The starting design is an 87-residue minibinder directed at a DUF1249 domain-containing protein from Pseudomonadota, of which the sequence here may be a single domain.

Target sequence: MLTDTETVVSWRARPRSFVALMGLYESNFIRLGWLAGGLAALSGRHTSSVRGDCELVLTVTERSPYTSDVNLTYLLPDARGALQYPDMRVRIYHDAHLVEARQWADAHSQPLLRALRSRAERELDQRWARNMMLNKWLEYCVERGHRFPSSTEPEAGE

Starting design: KNWYKKYKKKLKKKIKKLKKKIKKSKNPLYRETVELFVKPMIKMFGIDDDEEDISGLSDEELLMKEIDFDFVYEQMEQLVEIYEKQE

Predicted starting complex, target first:
């Protein structure tokens, strides 16, 4: 706004960055679907165990007619039991076919390193990074053979 | 494109420091678990790719890679810190 004449080029970069973010959310929807099967009816807690990778857990924490909130995490071996990491909070937008990673704290831990960027650019950068991490992680999980069964059997890892 | 090459050189040094911290752990389960999570992320993002060809990439594409790499490094650092506190 303050530099509208100079931001014509920056404006195009900003809309393109936002469009790229929405495309990333669409890719996340597709990839979560590869992992979990149908997303519309997804409910409860699911565990996937495969050889050569950590145990993966998906838990539906909230549902509404148009969105679902899920938690996706590895269970890492730990002396005190299982450590949940990265314990990612994810929102599914059913009608829009979008999946967004929403994680607390990471935005505040990064502002000092990104002080040279505007506040709006930092927010978009952080959303991009979270969702790119989810995107690659989902691809890796599918590649490893992780799958949440269509039947909600209680058995971990076959 | 000089800025990206400088950045990547610094990132590789930071990753090497994290790998040394992991290697110094006396808990083989901790080291193996971190490697199972961290190693695939480094590979999938191409952070350690010395033969990376960036000649066809725009500055915007390189900036997106920088953003992705910084985030991956932070997750690696967080995981290392979590396990260090448990020793």
């Amino acid at each position: 706004m303050l530099t509208d004449t100079e931001t014509v080029v920056s404006w195009r970069a900003r809309p393109r960055s936002f469009v790229a973010l929405m495309g990333l959310y669409e890719s996340n929807f597709i990839r979560l679907g590869w992992l979990a099967g149908g997303l519309a009816a997804l409910s409860g807690r699911h565990t996937s165990s495969v050889r050569g990778d950590c145990e993966l857990v998906l838990t539906v924490t909230e549902r509404s007619p148009y969105t679902s909130d899920v938690n996706l995490t590895y269970l890492l071996p730990d002396a005190r039991g299982a450590l949940q990491y990265p314990d990612m909070r994810v929102r599914i937008y059913h009608d829009a076919h979008l999946v967004e990673a929403r994680q607390w704290a990471d935005a505040h831990s990064q502002p000092l390193l990104r002080a040279l960027r505007s506040r709006a650019e930092r927010e978009l950068d952080q959303r991009w990074a979270r969702n790119m991490m989810l995107n690659k992680w989902l691809e890796y999980c599918v590649e490893r053979g992780h799958r949440f069964p269509s039947s909600t059997e209680p058995e971990a890892g076959e | 494109k000089n800025w990206y090459k400088k950045y990547k050189k610094k990132l590789k040094k930071k990753i090497k420091k994290l790998k040394k911290k992991i290697k110094k752990s006396k808990n083989p389960l901790y080291r193996e678990t971190v490697e199972l999570f961290v190693k695939p992320m480094i590979k999938m993002f191409g952070i350690d790719d010395d033969e990376e060809d960036i000649s066809g990439l725009s500055d915007e594409e390189l900036l997106m890679k920088e953003i992705d790499f910084d985030f991956v490094y932070e997750q690696m650092e967080q995981l290392v810190e979590i396990y260090e506190k448990q020793e």

The binder meets the target with its second and third helices. On helix 2, L29 and T33 lie against the target's P77, F37 reaches its strand residues Y74 and Y85, and P40, M41, M44 and F45 cover a helical face running from M132 to Y140. Helix 3 follows the same target helix, with I67 beside D125 and F71 over A129, R130 and M133, then crosses to the target's strands, where L79, I82 and Y83 settle among L76, L83 and Y85. Polar links include a salt bridge from binder E60 to target R16 and hydrogen bonds from binder D68 and Q75 to target W128 and Y85, respectively.

All structures and outcomes here are computed rather than measured, with effects on binding inferred from how well each predicted interface scores. Every mutant is built on the running best and compared with it.

## Mutant 1: F71Y/L79R

Both edits fall on helix 3, where F71 covers the target's A129, R130 and M133, and L79 rests against its L76 and Y85. The mutant ranks far lower. The prediction cannot place it reliably, so its new contacts are unknown. A hydroxyl and a positive charge each enter largely nonpolar surroundings, and either could be costly, but this pair cannot separate their effects.

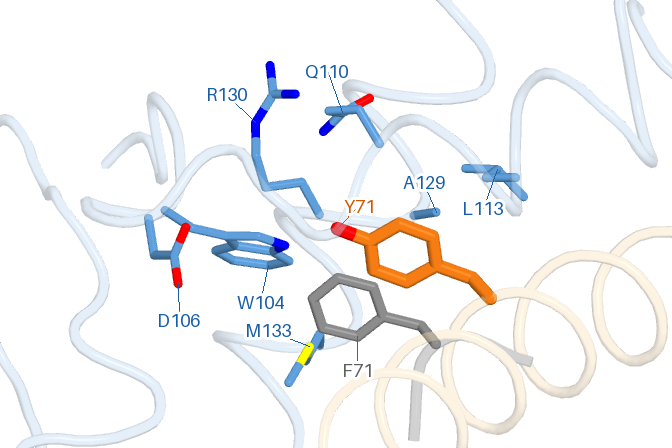
F71Y is shown near target A129, R130 and M133, with the old side chain gray, the new one orange and the target's residues blue. Only one of the repeated predictions is pictured each time, with dashes for its possible hydrogen bonds; only those that persist from model to model count as bonds in the text.

## Mutant 2: L36I

L36, on helix 2, only grazes the target's G52, C54 and Y140. With isoleucine in its place, the ranking is essentially unchanged. I36 makes a firmer contact with C54, but exchanging one aliphatic isomer for another seems to matter little at this edge of the site. The starting design remains the running best.

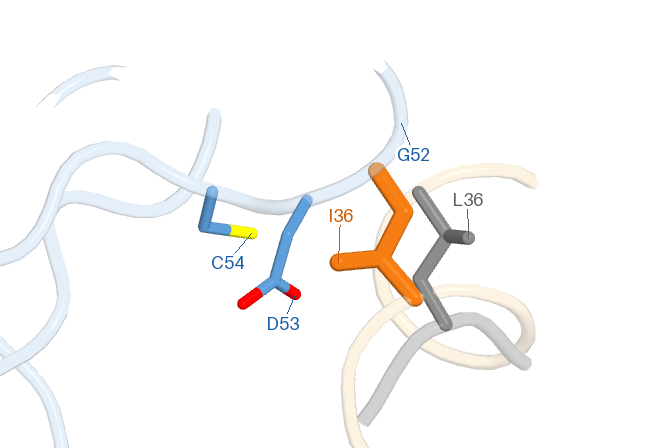
L36I is shown beside target G52, D53 and C54.

## Mutant 3: M41S

M41 extends from helix 2 to the target's M133 and W137. Serine here ranks far lower, and no dependable binding arrangement emerges. Its short, polar side chain probably cannot fill the space that methionine occupies against these hydrophobic residues.

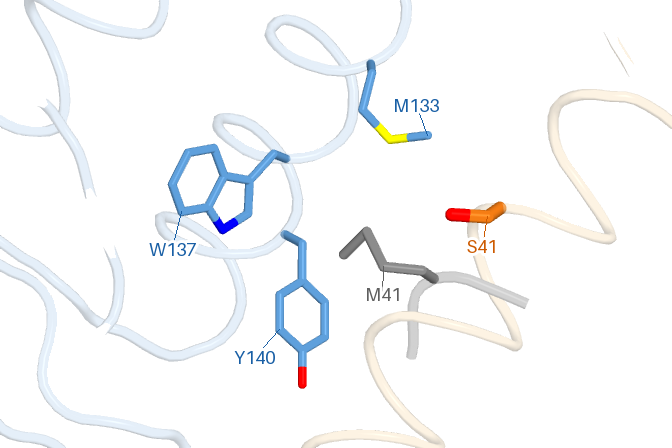
M41S is shown with target M133, W137 and Y140.

## Mutant 4: I82F

Near the end of helix 3, I82 sits against the target's strand residues L83 and Y85. The phenylalanine mutant ranks much lower, and its position on the target is uncertain. Because the side chain stays hydrophobic, shape is the likelier problem: a rigid ring may not fit where the compact isoleucine does.

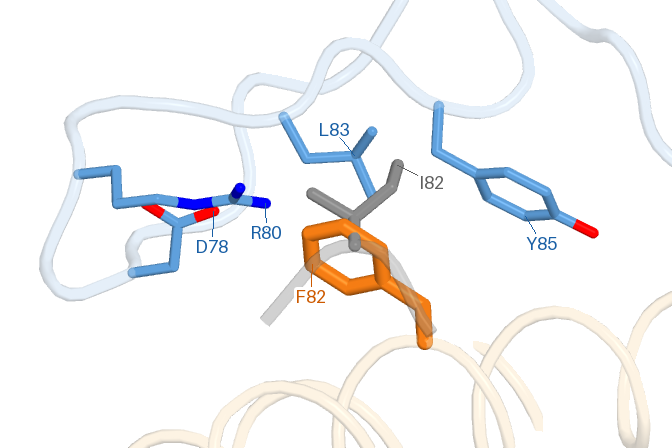
I82F is shown among target D78, R80, L83 and Y85.

## Mutant 5: I67E

I67, in helix 3, lies against the target's D125. Changing it to glutamate gives a design that ranks lower and cannot be positioned with confidence. The edit removes a nonpolar surface and would bring a carboxylate close to the acidic D125, and both changes plausibly contribute.

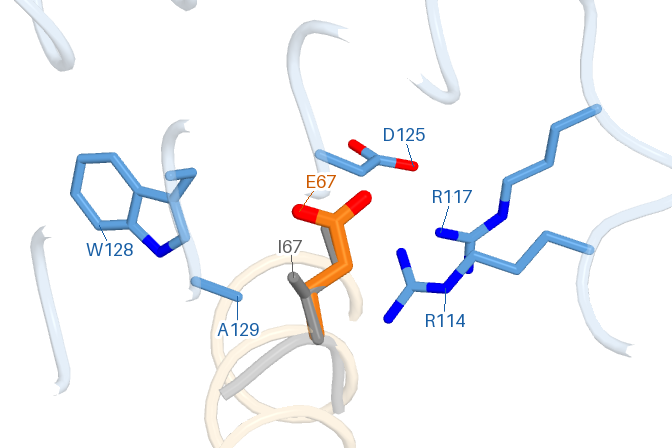
I67E, laid onto the earlier design's pose, is shown with target R114, R117, D125, W128 and A129.

## Mutant 6: L63E

One helical turn earlier, L63 makes only a glancing contact with the target's R117. The mutant ranks far higher and becomes the running best. E63 forms a salt bridge with R117, so the gain probably comes from replacing a little-used hydrophobic side chain with a charge that complements its neighbor. The same residue type fares very differently at binder positions 63 and 67, consistent with one facing an arginine and the other an aspartate.

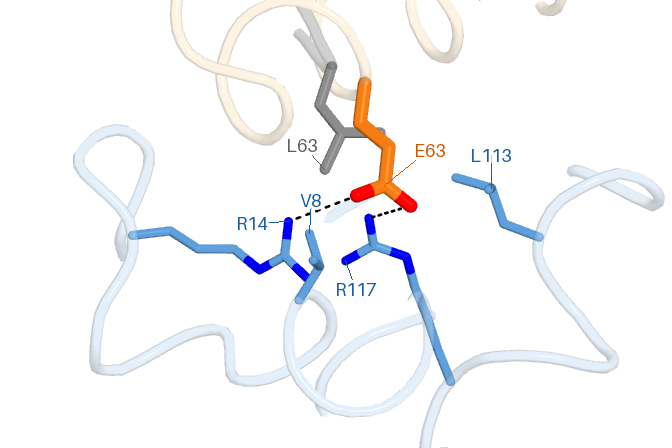
L63E is shown with target V8, R14, L113 and R117.

## Mutant 7: I67A

In the new running best, I67 touches the target's L113 as well as D125. Trimming it to alanine ranks far lower and leaves the complex poorly defined. Alanine adds no charge, so repulsion cannot be the only hazard at this position. The nonpolar bulk of isoleucine appears to be needed in its own right.

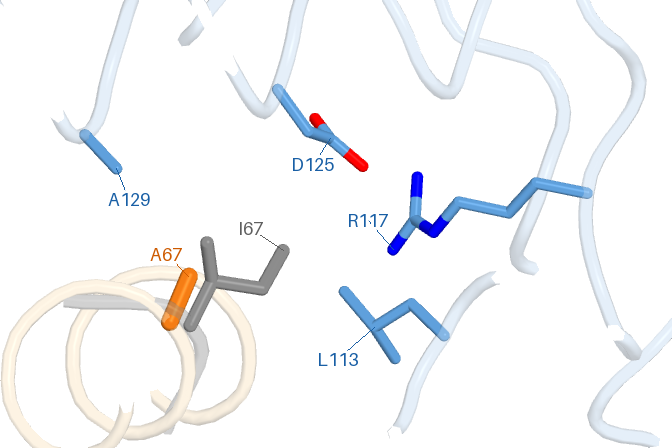
I67A, laid onto the earlier design's pose, is shown with target L113, R117, D125 and A129.

## Mutant 8: F71W

The ring of F71 now lies among the target's W104, A129, R130 and M133. With tryptophan, the design ranks much lower. W71 keeps W104 and reaches L116 but leaves the other residues behind, while the binder shifts and its D68 loses the hydrogen bond to target W128. The indole is probably too large for the space that phenylalanine fills.

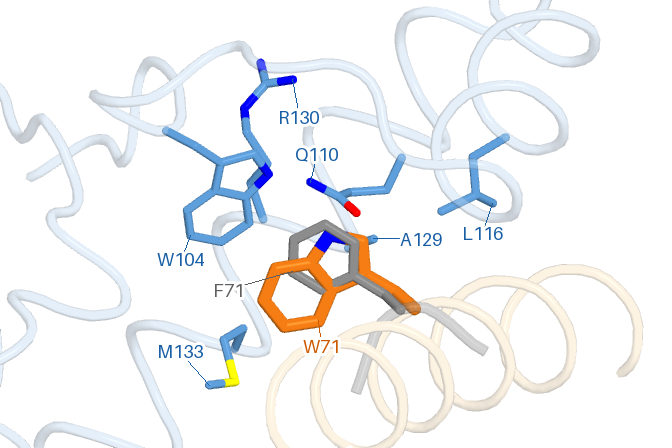
F71W is shown with target W104, Q110, L116, A129, R130 and M133.

## Mutant 9: Y30D/V34A

Neither Y30 nor V34, both on helix 2, has a consistent contact with the target. Together the edits rank lower. D30 lies near the like-charged target D78, and A34 remains out of contact. Elsewhere, binder L29 gains a contact with D78 and binder M41 loses its contact with M133. Charge repulsion or weaker support for helix 2 could be responsible, but neither edit can be blamed individually.

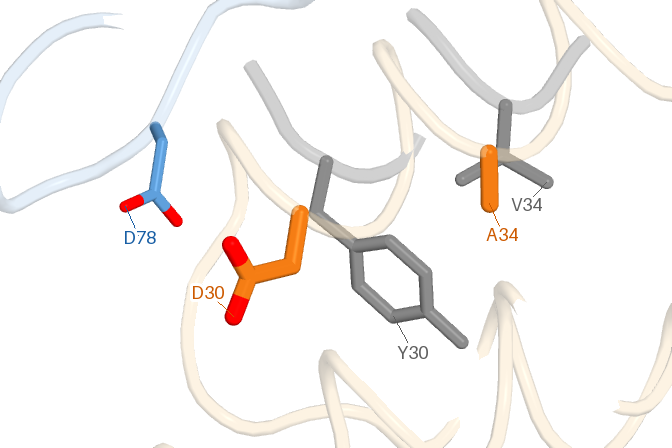
Y30D and V34A are shown with target D78.

## Mutant 10: F45M

F45, on helix 2, spans the target's M132, M133 and K136. Methionine at this position ranks lower. It retains only K136, which suggests that a broad aromatic face covers the neighboring target methionines better than a narrow, flexible chain can.

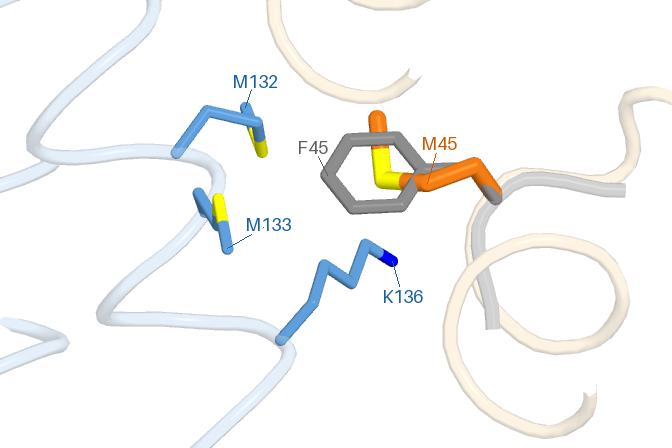
F45M is shown against target M132, M133 and K136.

## Mutant 11: L79R

This edit returns to L79, which rests on the target's L76 and Y85, and this time leaves binder F71 in place. The result ranks far lower, with no trustworthy placement of the binder. A long, charged side chain likely suits this hydrophobic strand surface poorly. L79R could therefore account for the outcome of mutant 1, although the effect of F71Y alone remains unknown.

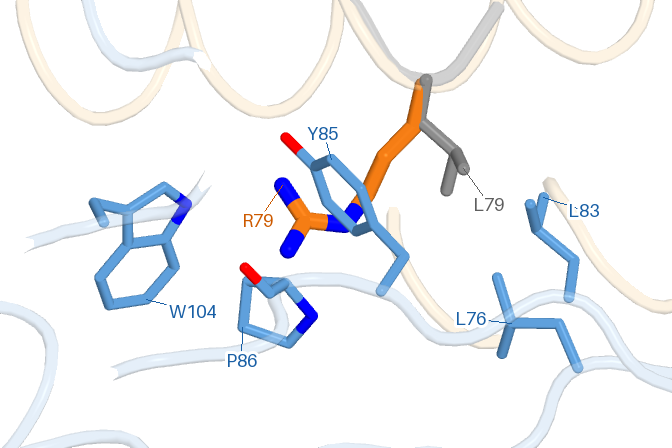
L79R, laid onto the earlier design's pose, is shown with target L76, L83, Y85, P86 and W104.

## Mutant 12: E63W

E63 holds the salt bridge to the target's R117. Substituting tryptophan ranks far lower. The bridge is gone, and W63 merely brushes target W11. Both leucine and tryptophan thus trail glutamate, suggesting that this position rewards complementary charge more than hydrophobic area.

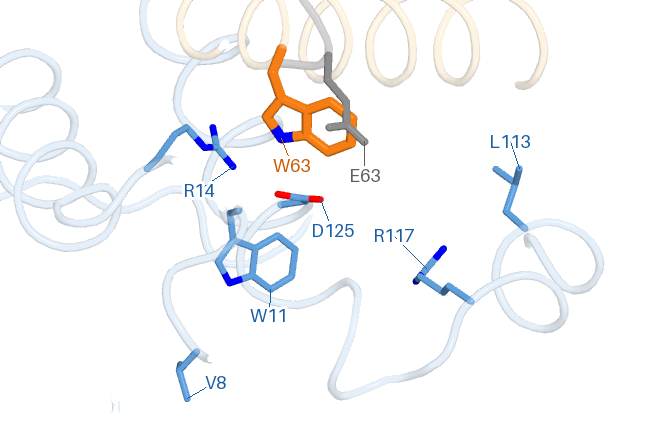
E63W is shown with target V8, W11, R14, L113, R117 and D125.

## Mutant 13: L79Y/Y83W

Binder L79 contacts the target's L76 and Y85, while binder Y83 lies against its L76 and L83 and hydrogen-bonds to the backbone of P77. The double mutant ranks much lower, and the prediction does not settle on a reliable complex. Enlarging both side chains may crowd the strands, and tryptophan lacks the tyrosine hydroxyl, but the contribution of each edit is unresolved.

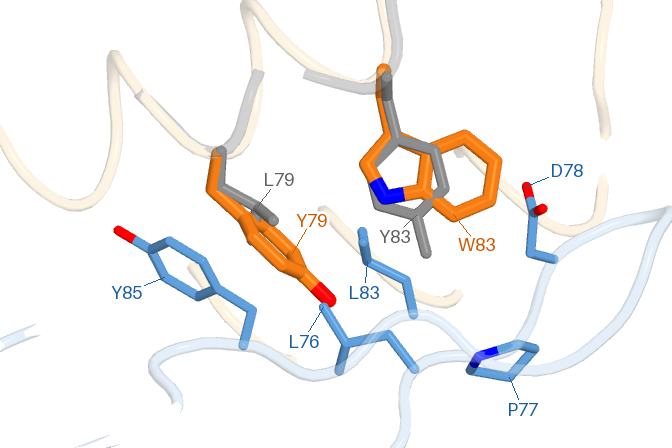
L79Y and Y83W, laid onto the earlier design's pose, are shown with target L76, P77, D78, L83 and Y85.

## Mutant 14: I67L

Leucine replaces I67, which sits against the target's L113 and D125. The mutant ranks about level with the running best and is not carried forward. L67 keeps both contacts, while binder L29 picks up target D78 and binder I82 loses target L83. Taken with the glutamate and alanine mutants, this points to a need for an aliphatic side chain of about this size, with some freedom in its branching.

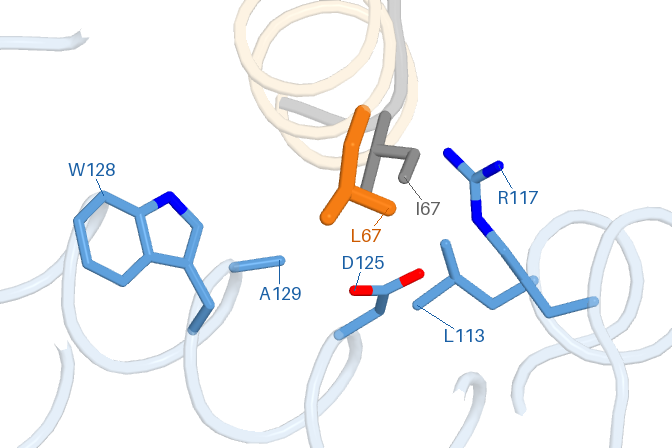
I67L is shown with target L113, R117, D125, W128 and A129.

## Mutant 15: Y30D/P40I

On helix 2, Y30 has no lasting target contact, and P40 lies against the target's Y140. This pair ranks higher, and both edits join L63E in the running best. I40 keeps Y140 and adds Y74, D30 lightly touches P77, D78 and A79, and binder Y83 and Q86 gain packing contacts with target D78. Isoleucine may fill the space between the tyrosines better, and removing proline may steady the helix. Since Y30D also appears in the lower-ranking mutant 9, P40I is the more plausible source of the gain, but neither edit is tested alone.

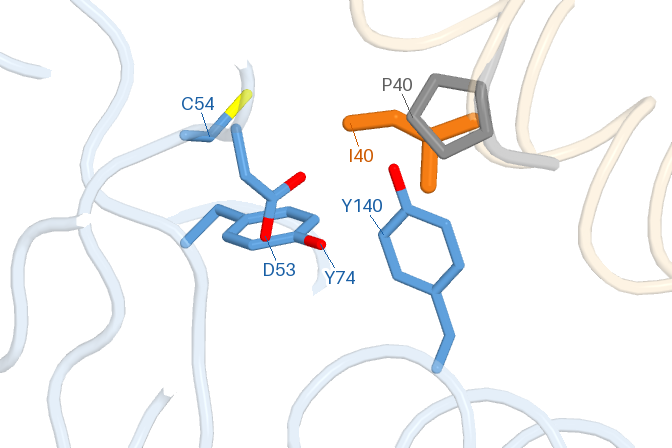
P40I is shown with target D53, C54, Y74 and Y140.

## Mutant 16: L36K/E66M

In the running best, L36 on helix 2 contacts the target's C54, and E66 on helix 3 forms a salt bridge with its R119. With lysine and methionine in their places, the design ranks far lower and has no well-determined position on the target. One edit puts a charge at a nonpolar contact and the other removes a charge from an ion pair, so either or both could explain the drop.

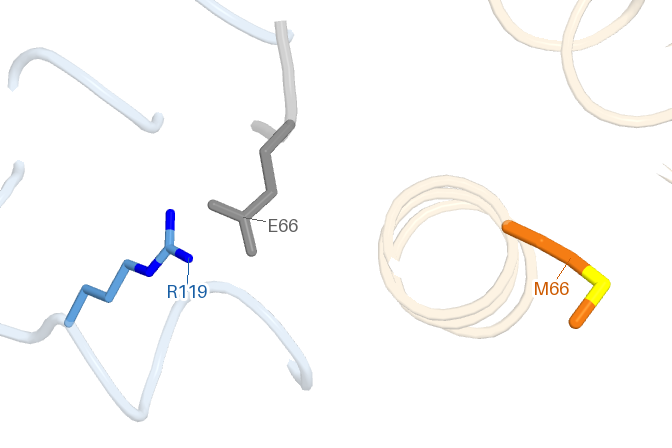
E66M, laid onto the earlier design's pose, is shown with target R119.

## The final design and what the target favors

The overall best is mutant 15, which carries Y30D/P40I/L63E. It ranks far higher than the starting design, and its interface is predicted with confidence.

Final design: KNWYKKYKKKLKKKIKKLKKKIKKSKNPLDRETVELFVKIMIKMFGIDDDEEDISGLSDEELEMKEIDFDFVYEQMEQLVEIYEKQE

In this model, binder E63 pairs with target R16 instead of R117, and binder E66 pairs with R119. The benefit at position 63 may therefore reflect a generally basic neighborhood more than one fixed salt bridge.

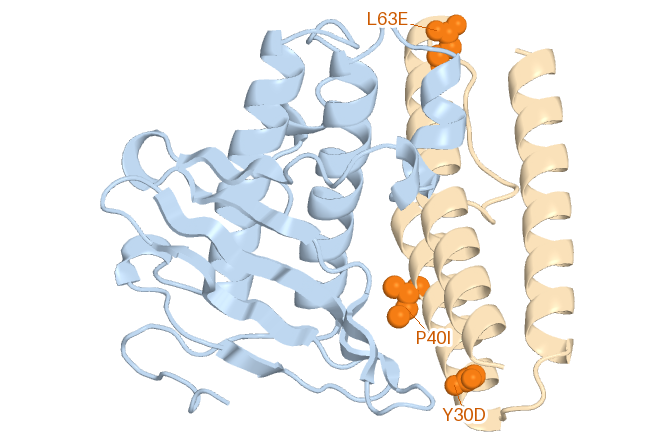
The whole final complex is shown with the target pale blue, the binder pale orange and the side chains that differ from the start as orange spheres.

The predictions favor a closely fitted hydrophobic interface with acidic residues facing the target's arginines. Along the target helix from D125 to Y140, they favor isoleucine or leucine at binder position 67, phenylalanine at 71 and 45, and methionine over serine at 41, although M41 has no clear target contact in the final model. Against the target's strands, they favor keeping L79, I82 and Y83. Isoleucine at 40 reaches target Y74 and Y140, though its support comes from a paired edit, and position 36 accepts leucine or isoleucine.

Glutamate at binder position 63 gives the clearest predicted gain. The final model also supports retaining binder E66 and the hydrogen bonds from D68, Q75 and Y83 to target W128, Y85 and P77, respectively. The changes to avoid are charge at binder positions 67 or 79, small side chains at 41 or 67, loss of the ring at 45, loss of the acid at 63, and bulkier aromatic replacements at 71 or 82.